# Antibody Fv substitutions against a bacterial heavy metal transport/detoxification protein

The target, a bacterial heavy metal transport/detoxification protein or one domain of it, is: MNQVTFNIEGMHCEACARTIRALLETEPGVKSVDVSFDPGTARILFDPNAANEARLKSRIEKPGYRVVDRAERP

The starting Fv is: VH: QVQLQESGAELVRPGASVKLSCKASGYSFTIDFMNWVKQRPGQGLEWIGNILPLIDDVNYNQKFKDKATLTVDKSSNTAYIQLSSPTSEDSAVYYCTRFLATEFYWGQGTTLTVSA VL: DIQLTQSPALMSASPGEKVTMTCSASSSVYALYWYQQKPRSSPKPWIYLISNLESGVPARFSGSGSGTSYSLTISSMEAEDAATYYCQQYYYDPATFGGGTKLELK

In silico complex, binder last:
Amino acid sequence: MNQVTFNIEGMHCEACARTIRALLETEPGVKSVDVSFDPGTARILFDPNAANEARLKSRIEKPGYRVVDRAERP
Amino acid sequence: QVQLQESGAELVRPGASVKLSCKASGYSFTIDFMNWVKQRPGQGLEWIGNILPLIDDVNYNQKFKDKATLTVDKSSNTAYIQLSSPTSEDSAVYYCTRFLATEFYWGQGTTLTVSA
Amino acid sequence: DIQLTQSPALMSASPGEKVTMTCSASSSVYALYWYQQKPRSSPKPWIYLISNLESGVPARFSGSGSGTSYSLTISSMEAEDAATYYCQQYYYDPATFGGGTKLELK
């Protein structure tokens, strides 16, 4: 099992967090998801044989959110 | 181009259930919440609730939980609001709208008139 | 629920005047939105995330604020700016709207 934590821009609401959770939980290989919208983060536990960071990032960005490298916004 | 096309104006008698529709195009319908908003003549805007089609996650403003039922048809990219036991207080314009991220889009509105 | 209180409810301005209207939240909301609505039309998104103008919104408009206090400013009133302006938050459920400020051309 691998874990990744993404910092996400554009997550400005409670509904935003529910959307991102749903997108990630429906991706094959994802075991658990913890999403916060303030600060905007998603912690994901996944099977590296079934999922990878690039696909998880792509899943989040499809509706218009942006995954960033930095831990905090200024 | 994102488009939210709502059904036409409705005139109903009190108690006659009514179902309004909102057909979406130009984005991935299943991965965005669809919101419904009510505006009575000469009054402000009230959020009714939303639905996320991907998992049928429905959230209601407590004020409307016994009045409105939100559903979707994913095959036709259409969201619906059904109003139970309409009264004159339900006469309003009903908007479907999308509040995701930085992209806000509104339907043209459907006028519902509940005859006295 | 977060209550949004807009003031004034009604105001008038002559062409060229600076216009400022306010939106007060019952608790901090961190993201606030403005809409312009003209008669027989749906609300048009106008300002998003406190201070960002929607595409096609004239540069004479600006938004500002933080915490519980937010404002929309028109640096120089134009006839086309006469409309009702609503503020909105959706940071917390339920999404809520202000009661509106109706801006008339004097």
């Amino acid at each position: 099992m691998n874990q990744v934590t993404f910092n996400i821009e554009g997550m400005h609401c409670e509904a935003c967090a529910r959307t991102i959770r749903a997108l990630l939980e429906t991706e094959p290989g994802v075991k658990s998801v913890d999403v916060s919208f303030d600060p905007g983060t998603a912690r994901i536990l996944f099977d590296p044989n079934a999922a990878n960071e690039a696909r998880l990032k792509s899943r989040i960005e499809k509706p218009g959110y942006r995954v960033v490298d930095r831990a905090e916004r200024p | 181009q994102v488009q939210l096309q709502e059904s036409g104006a409705e005139l109903v008698r009190p108690g006659a259930s009514v179902k309004l529709s909102c057909k979406a195009s130009g984005y991935s319908f299943t991965i965005d919440f669809m919101n419904w908003v009510k505006q009575r003549p000469g009054q402000g805007l009230e959020w009714i609730g939303n639905i996320l089609p991907l998992i049928d996650d429905v959230n209601y403003n407590q004020k409307f939980k016994d009045k409105a039922t939100l559903t979707v048809d994913k095959s036709s990219n259409t969201a619906y609001i059904q109003l139970s036991s309409p009264t004159s207080e339900d006469s309003a314009v009903y908007y479907c709208t999308r509040f995701l991220a930085t992209e806000f889009y509104w339907g043209q509105g459907t006028t519902l008139t509940v005859s006295a | 629920d977060i209550q949004l209180t807009q003031s004034p409810a009604l105001m008038s301005a002559s062409p060229g005047e600076k216009v400022t209207m306010t939106c007060s939240a019952s608790s901090s909301v961190y993201a606030l939105y403005w809409y312009q609505q003209k008669p027989r039309s749906s609300p048009k998104p106008w300002i998003y995330l406190i201070s960002n103008l929607e595409s096609g919104v004239p540069a004479r408009f600006s938004g500002s604020g933080s915490g519980t206090s937010y404002s929309l400013t028109i640096s120089s009133m134009e006839a086309e700016d006469a409309a009702t302006y609503y503020c909105q938050q959706y940071y917390y459920d339920p999404a809520t709207f202000g009661g509106g400020t109706k801006l008339e051309l004097k």

Binder residues carry H: or L: for the heavy or light chain, and target residues have no prefix. Numbering is sequential along each chain. All structures and binding effects here are computed rather than measured, and may be mistaken.

The site combines a helix, running through Glu14, Arg18, Ala22 and Leu23, with loops bearing His12, Phe37, Asp38, Pro63 and Tyr65. At the start, H:Ile31, H:Leu54 and H:Ile55 cover the nonpolar patch around Ala22 and Leu23, while H:Asp57 and L:Asp93 form salt bridges with Arg18. The CDR-L3 tyrosines lie around Cys13 and Phe37, and H:Leu100 rests on Tyr65. Each variant is made from and compared with the baseline, meaning the best design so far.

## Around Arg18 and the His12 loop

The H:Asn59→Asp variant shows reduced predicted binding. H:Asn59, in CDR-H2, only grazes Arg18. An acid beside an arginine sounds attractive, but the variant cannot be placed reliably on the target, so its contacts offer no explanation. Crowding another negative charge near H:Asp57 is one possibility.

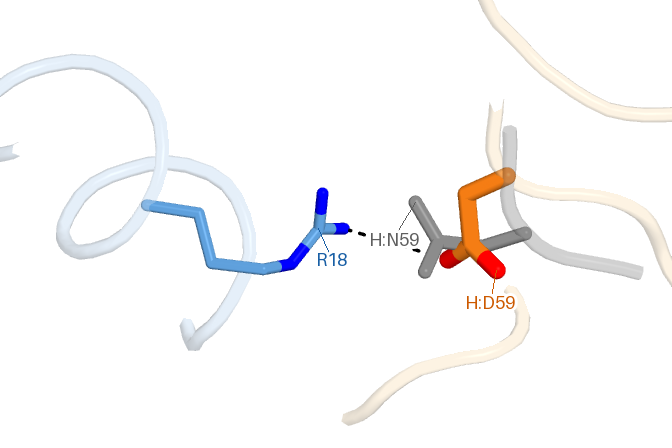
H:Asn59→Asp beside Arg18, with the old side chain gray, the new one orange and the target blue. The close-ups each come from a single predicted structure, whose polar contacts are dashed; a bond that most other predictions lack is treated as absent in the text.

If L:Asp93→Arg is applied, binding is expected to go down. This CDR-L3 aspartate pairs with Arg18 and makes a backbone hydrogen bond to Glu14, despite sharing that residue's charge. The new binding geometry is uncertain, but repelling Arg18 plausibly costs more than complementing Glu14 gains.

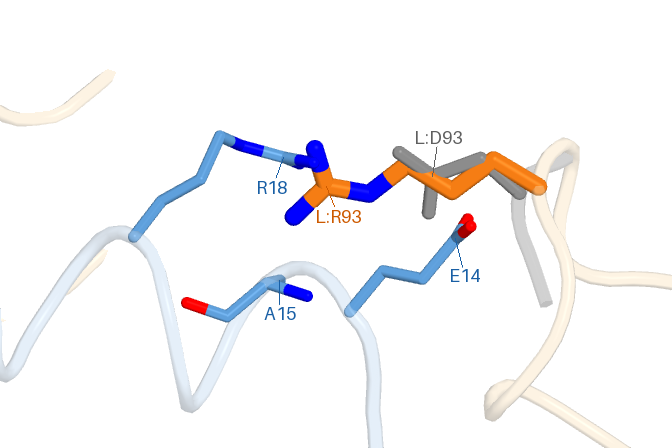
L:Asp93→Arg laid onto the earlier pose, with Glu14, Ala15 and Arg18.

Edited by L:Leu49→Ile + L:Tyr90→Leu + L:Tyr91→Leu, the Fv is predicted to bind less strongly. In the baseline, L:Leu49 of CDR-L2 meets His12, L:Tyr90 meets Cys13, and L:Tyr91 lies against His12, Phe37 and Asp38. No dependable pose emerges for the variant. Losing aromatic surface may hurt, though no single substitution can be blamed.

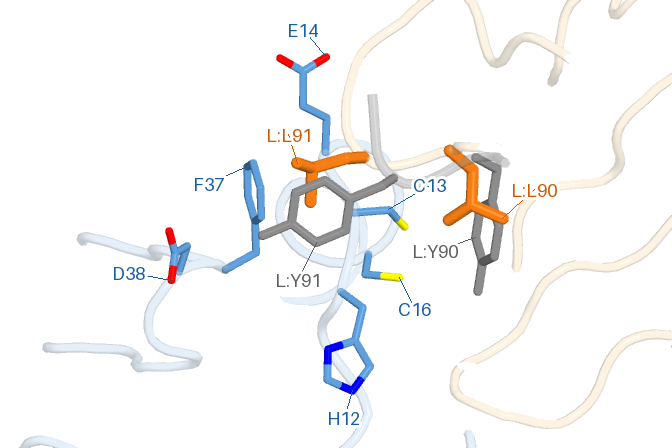
L:Tyr91→Leu and L:Tyr90→Leu near His12, Cys13, Phe37 and Asp38.

Honestly, L:Ala31→Pro looks like a step backward in the prediction. This CDR-L1 alanine just brushes His12, and where the proline ends up is unclear. Proline restricts the backbone and removes an amide hydrogen, so it may disturb the loop's shape.

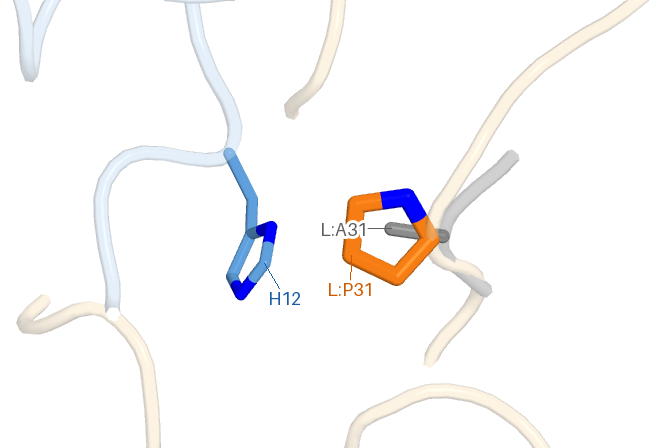
L:Ala31→Pro next to His12.

The L:Asp93→Lys variant shows weaker computed binding. It gives up the acid that pairs with Arg18, and its placement is unresolved. With both lysine and arginine faring worse, positive charge is the likely problem here.

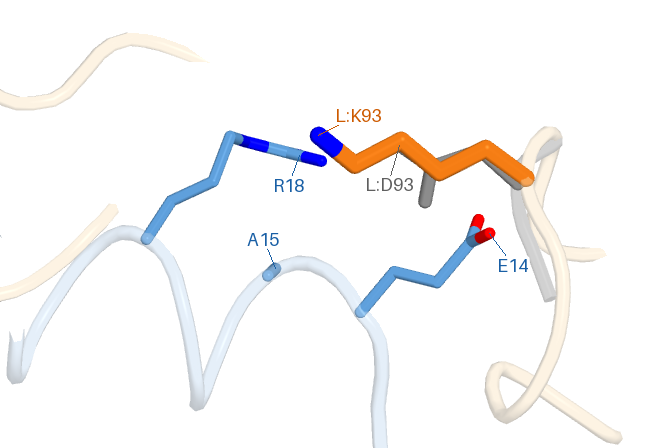
L:Asp93→Lys laid onto the earlier pose, with Glu14, Ala15 and Arg18.

Apply L:Tyr91→Phe, and predicted binding goes down. Phenylalanine keeps the ring but lacks the hydroxyl, so losing the tyrosine's hydrogen bond to Asp38 is a reasonable suspect. The modelled complex is too uncertain to confirm that, and the starting Fv remains the baseline.

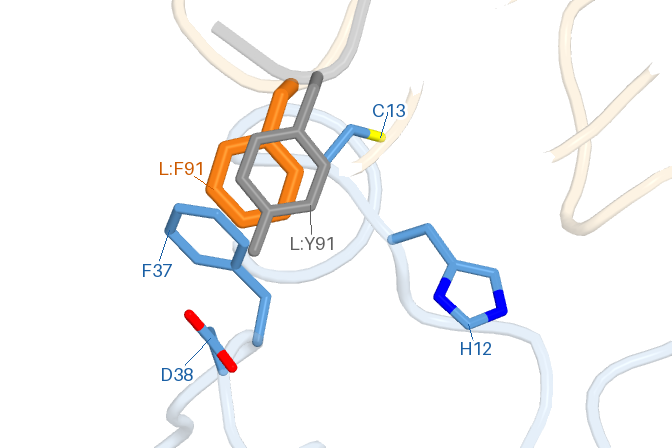
L:Tyr91→Phe among His12, Cys13, Phe37 and Asp38.

## The helix face and its flanking loops

With H:Asp57→Glu + L:Tyr90→Leu + L:Tyr92→Arg, the Fv is expected to bind more strongly, and this becomes the baseline. H:Glu57 keeps the Arg18 salt bridge with a longer side chain. L:Leu90 only skims Cys13 and Glu14, while L:Arg92 retains the tyrosine's packing against Phe37 but not Glu14. Elsewhere, H:Ala101 gains Tyr65 and L:Tyr91 loses His12. A positive charge near Glu14 may help, but the three effects cannot be separated.

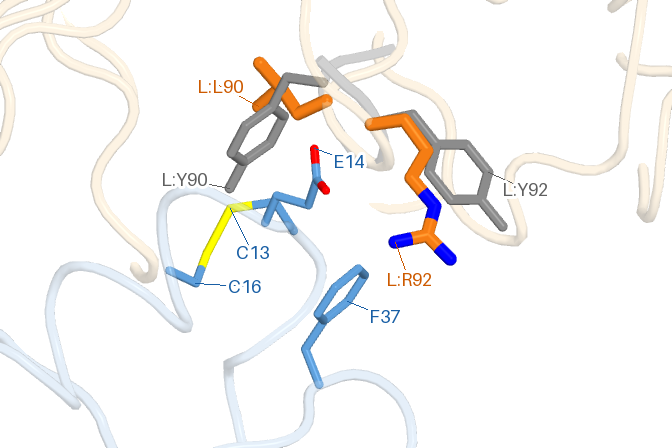
L:Tyr92→Arg and L:Tyr90→Leu with Cys13, Glu14, Cys16 and Phe37.

The H:Ile31→Val + H:Leu52→Pro + L:Leu90→Arg mutant looks like a large step backward in the model. Beforehand, H:Ile31 of CDR-H1 sits against Leu23, Lys62 and Pro63, H:Leu52 lightly touches Thr19 and Ala22, and L:Leu90 skims Cys13 and Glu14. Afterward there is no trustworthy arrangement to inspect. Less nonpolar surface, a distorted CDR-H2 or a poorly accommodated charge could each contribute.

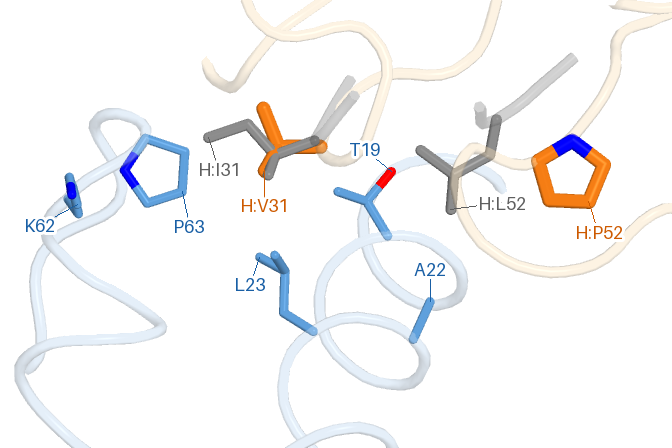
H:Ile31→Val and H:Leu52→Pro with Thr19, Ala22, Leu23, Lys62 and Pro63.

The H:Ala101→Lys + H:Thr102→Tyr + L:Tyr30→Phe variant shows reduced modelled binding. In CDR-H3, H:Lys101 trades Tyr65 for packing on Gly64 and a hydrogen bond to its backbone. H:Tyr102 packs against and hydrogen-bonds to His12, whereas the threonine only grazed Gly64. L:Phe30 loses a faint Asp38 contact. New hydrogen bonds do not guarantee a gain, perhaps because polar groups must shed water to form them.

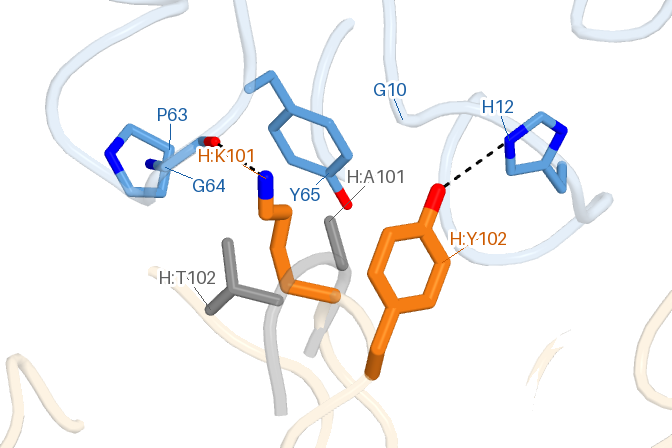
H:Ala101→Lys and H:Thr102→Tyr near His12, Gly64 and Tyr65.

If H:Asn59→Lys + H:Ala101→Tyr + L:Tyr33→Arg is applied, binding is predicted to drop. H:Lys59 stays as marginal to Arg18 as the asparagine, and H:Tyr101 leaves Tyr65 to brush Gly10 and His12. L:Arg33 loses a slight His12 contact, and L:Leu49 also comes off His12. The new side chains seem to sacrifice packing for little return.

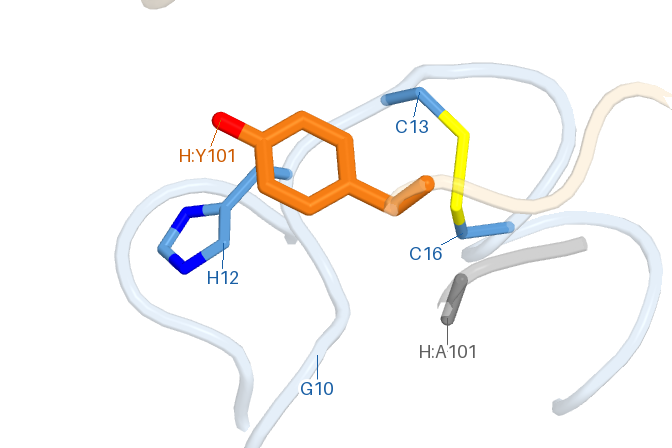
H:Ala101→Tyr with Gly10, His12, Cys13 and Cys16, the old binder laid onto the new pose.

Edited by H:Phe33→Met, the Fv is predicted to bind more strongly, so the methionine joins the baseline. The CDR-H1 phenylalanine presses on Ala15, Arg18 and Thr19, which methionine touches only lightly. H:Leu52 settles onto Thr19, but H:Glu57 loses its Arg18 salt bridge. These contacts don't readily explain the gain; a flexible side chain may simply fit the helix more easily than a rigid ring.

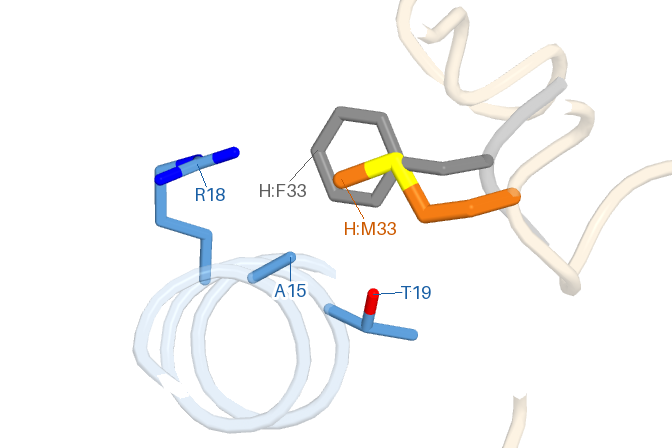
H:Phe33→Met facing Ala15, Arg18 and Thr19.

## The Phe37 loop and the Leu23 patch

Frankly, H:Ile31→Thr + H:Leu100→Val + L:Tyr91→Asp looks like a major predicted setback. H:Thr31 keeps Leu23 and Pro63 but loses Lys62, and H:Val100 keeps Tyr65 but loses Pro63. L:Asp91 holds Phe37 and the backbone bond to Glu14, yet lets go of Asp38, plausibly through charge repulsion. Although L:Tyr30 picks up Phe37 and Asp38, H:Leu54 loses Ala22 and L:Arg92 loses Phe37.

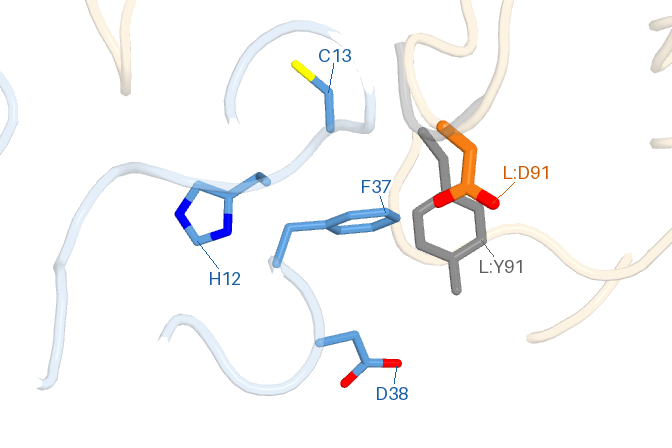
L:Tyr91→Asp with His12, Cys13, Phe37 and Asp38.

The L:Arg92→Phe variant shows lower predicted affinity. In this baseline, the arginine forms a salt bridge with Glu14 and leans on Phe37. Phenylalanine merely packs against Glu14, and L:Leu90 gains packing on Cys13. This single substitution suggests that a long, positive side chain suits the neighboring acid and ring better than an aromatic one does.

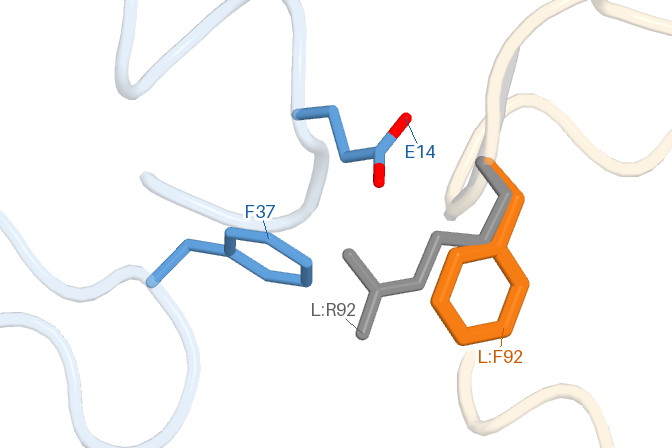
L:Arg92→Phe beside Glu14 and Phe37.

If H:Leu54→Thr is applied, computed binding goes down. The CDR-H2 leucine covers Ala22 and Leu23, whereas threonine scarcely reaches Leu23. It is probably too short and polar for this hydrophobic patch.

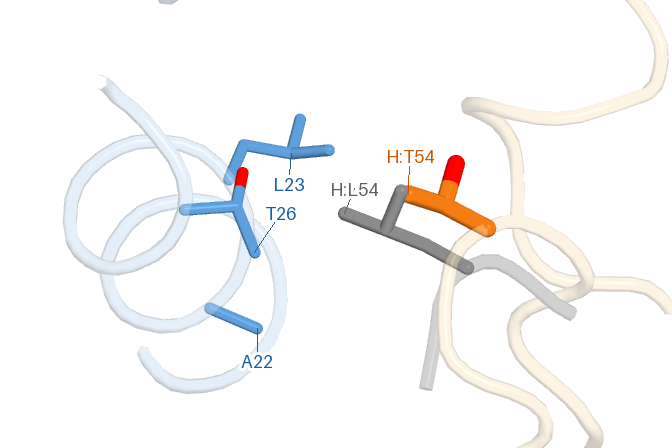
H:Leu54→Thr with Ala22, Leu23 and Thr26.

## CDR-H3, CDR-L3 and CDR-H2 across the site

With H:Ala101→Leu + L:Leu90→Tyr + L:Asp93→Glu, the Fv is predicted to bind far more strongly, and all three are carried forward. H:Leu101 packs against Gly64 and Tyr65, where alanine was only grazing Gly10 and Gly64. The restored L:Tyr90 rests on Ala15, replacing faint contacts with His12, Cys13 and Glu14. L:Glu93 keeps the Arg18 salt bridge and the backbone bond to Glu14, still near that like charge, and adds packing on Ala15 and Arg18.

Nearby, H:Met33 closes onto Ala15 and Arg18 and H:Asn50 hydrogen-bonds to Arg18, although H:Ile31 loses Lys62 and H:Leu100 loses Pro63. The larger side chains appear to fill gaps without changing charge, but the credit belongs to the set.

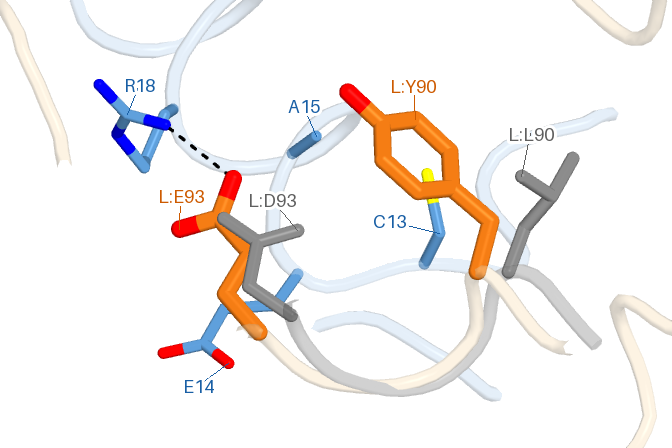
L:Asp93→Glu and L:Leu90→Tyr with Cys13, Glu14, Ala15 and Arg18.

Honestly, H:Leu54→Phe + L:Tyr30→Trp + L:Tyr91→Leu looks like a big step backward in the prediction. H:Phe54 keeps Ala22 and Leu23 but loses Thr26, and L:Trp30 adds Phe37 to its His12 contact. L:Leu91 keeps the backbone bond to Glu14 while losing Phe37 and Asp38. L:Arg92 gains a Glu14 salt bridge, but H:Met33 and H:Asn50 release Arg18 and H:Phe99 leaves Cys13, suggesting a disturbance that spreads across the interface.

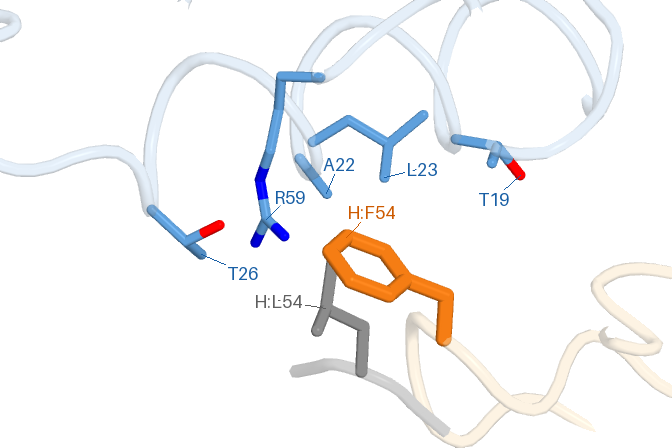
H:Leu54→Phe with Thr19, Ala22, Leu23, Thr26 and Arg59.

The H:Leu52→Ile + H:Leu54→Phe + L:Arg92→Gln variant shows greatly reduced predicted binding. H:Ile52 swaps packing on Thr19 for glancing contacts along the helix, and H:Phe54 retains only Leu23. L:Gln92 leaves Phe37 to pack against and hydrogen-bond to Glu14. H:Met33 gains Cys16 and L:Tyr30 gains Asp38, but H:Ile31 loses Leu23, and H:Met33 and H:Asn50 again release Arg18. A looser grip on the helix is the likely cost.

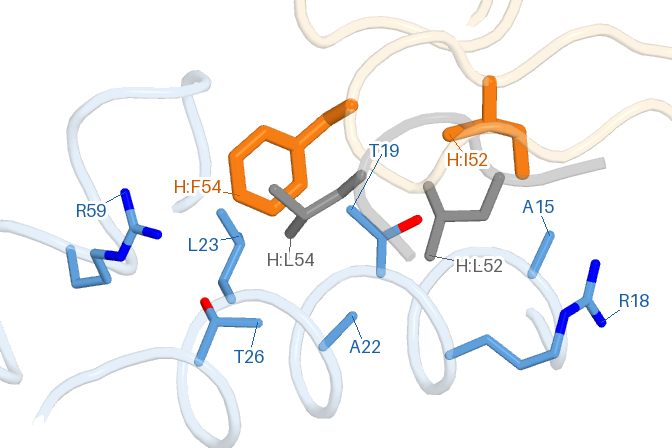
H:Leu54→Phe and H:Leu52→Ile near Arg18, Thr19, Ala22, Leu23 and Thr26.

## The whole interface

The best design carries H:Phe33→Met + H:Asp57→Glu + H:Ala101→Leu + L:Tyr92→Arg + L:Asp93→Glu. It is predicted to bind far better than the starting Fv, and its interface is modelled with confidence.

Its sequence is: VH: QVQLQESGAELVRPGASVKLSCKASGYSFTIDMMNWVKQRPGQGLEWIGNILPLIDEVNYNQKFKDKATLTVDKSSNTAYIQLSSPTSEDSAVYYCTRFLLTEFYWGQGTTLTVSA VL: DIQLTQSPALMSASPGEKVTMTCSASSSVYALYWYQQKPRSSPKPWIYLISNLESGVPARFSGSGSGTSYSLTISSMEAEDAATYYCQQYYREPATFGGGTKLELK

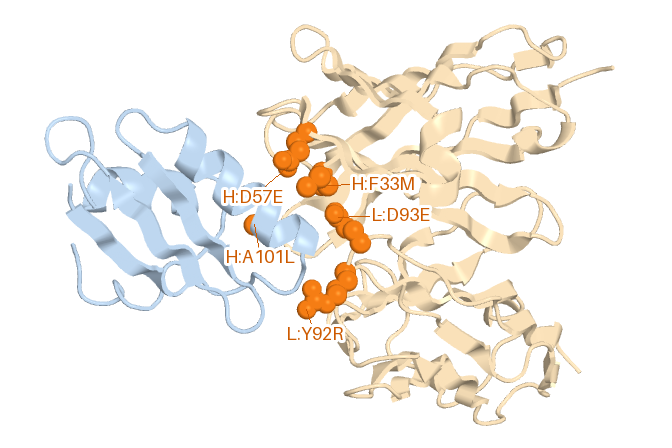
The final complex, with the target pale blue, the binder pale orange and side chains that differ from the start as orange spheres.

The predictions favor acidic and polar partners around Arg18: L:Glu93, H:Asn50 and H:Glu57, which in this design bridges to both Arg18 and Arg21. Along the rest of the helix they favor nonpolar side chains without rings, with H:Met33 on Ala15, H:Leu52 on Thr19, and H:Ile31, H:Leu54 and H:Ile55 over the Ala22 and Leu23 patch. L:Tyr90 is the aromatic exception, also on Ala15.

At the loops, they favor L:Tyr91 against Phe37 and Asp38, L:Arg92 on Phe37 and H:Leu101 over Gly64 and Tyr65, while H:Phe99 covers Cys13 and Cys16 and L:Tyr30 meets His12. Single substitutions support H:Met33, H:Leu54, L:Tyr91 and L:Arg92, whereas the two glutamates and H:Leu101 are supported only in combinations.

The predictions argue against a positive charge at L:93, phenylalanine at L:91 or L:92, threonine at H:54, aspartate at H:59 and proline at L:31. Phenylalanine at H:54, lysine or tyrosine at H:101, and leucine or aspartate at L:91 also look worth avoiding, though each appears only alongside other substitutions.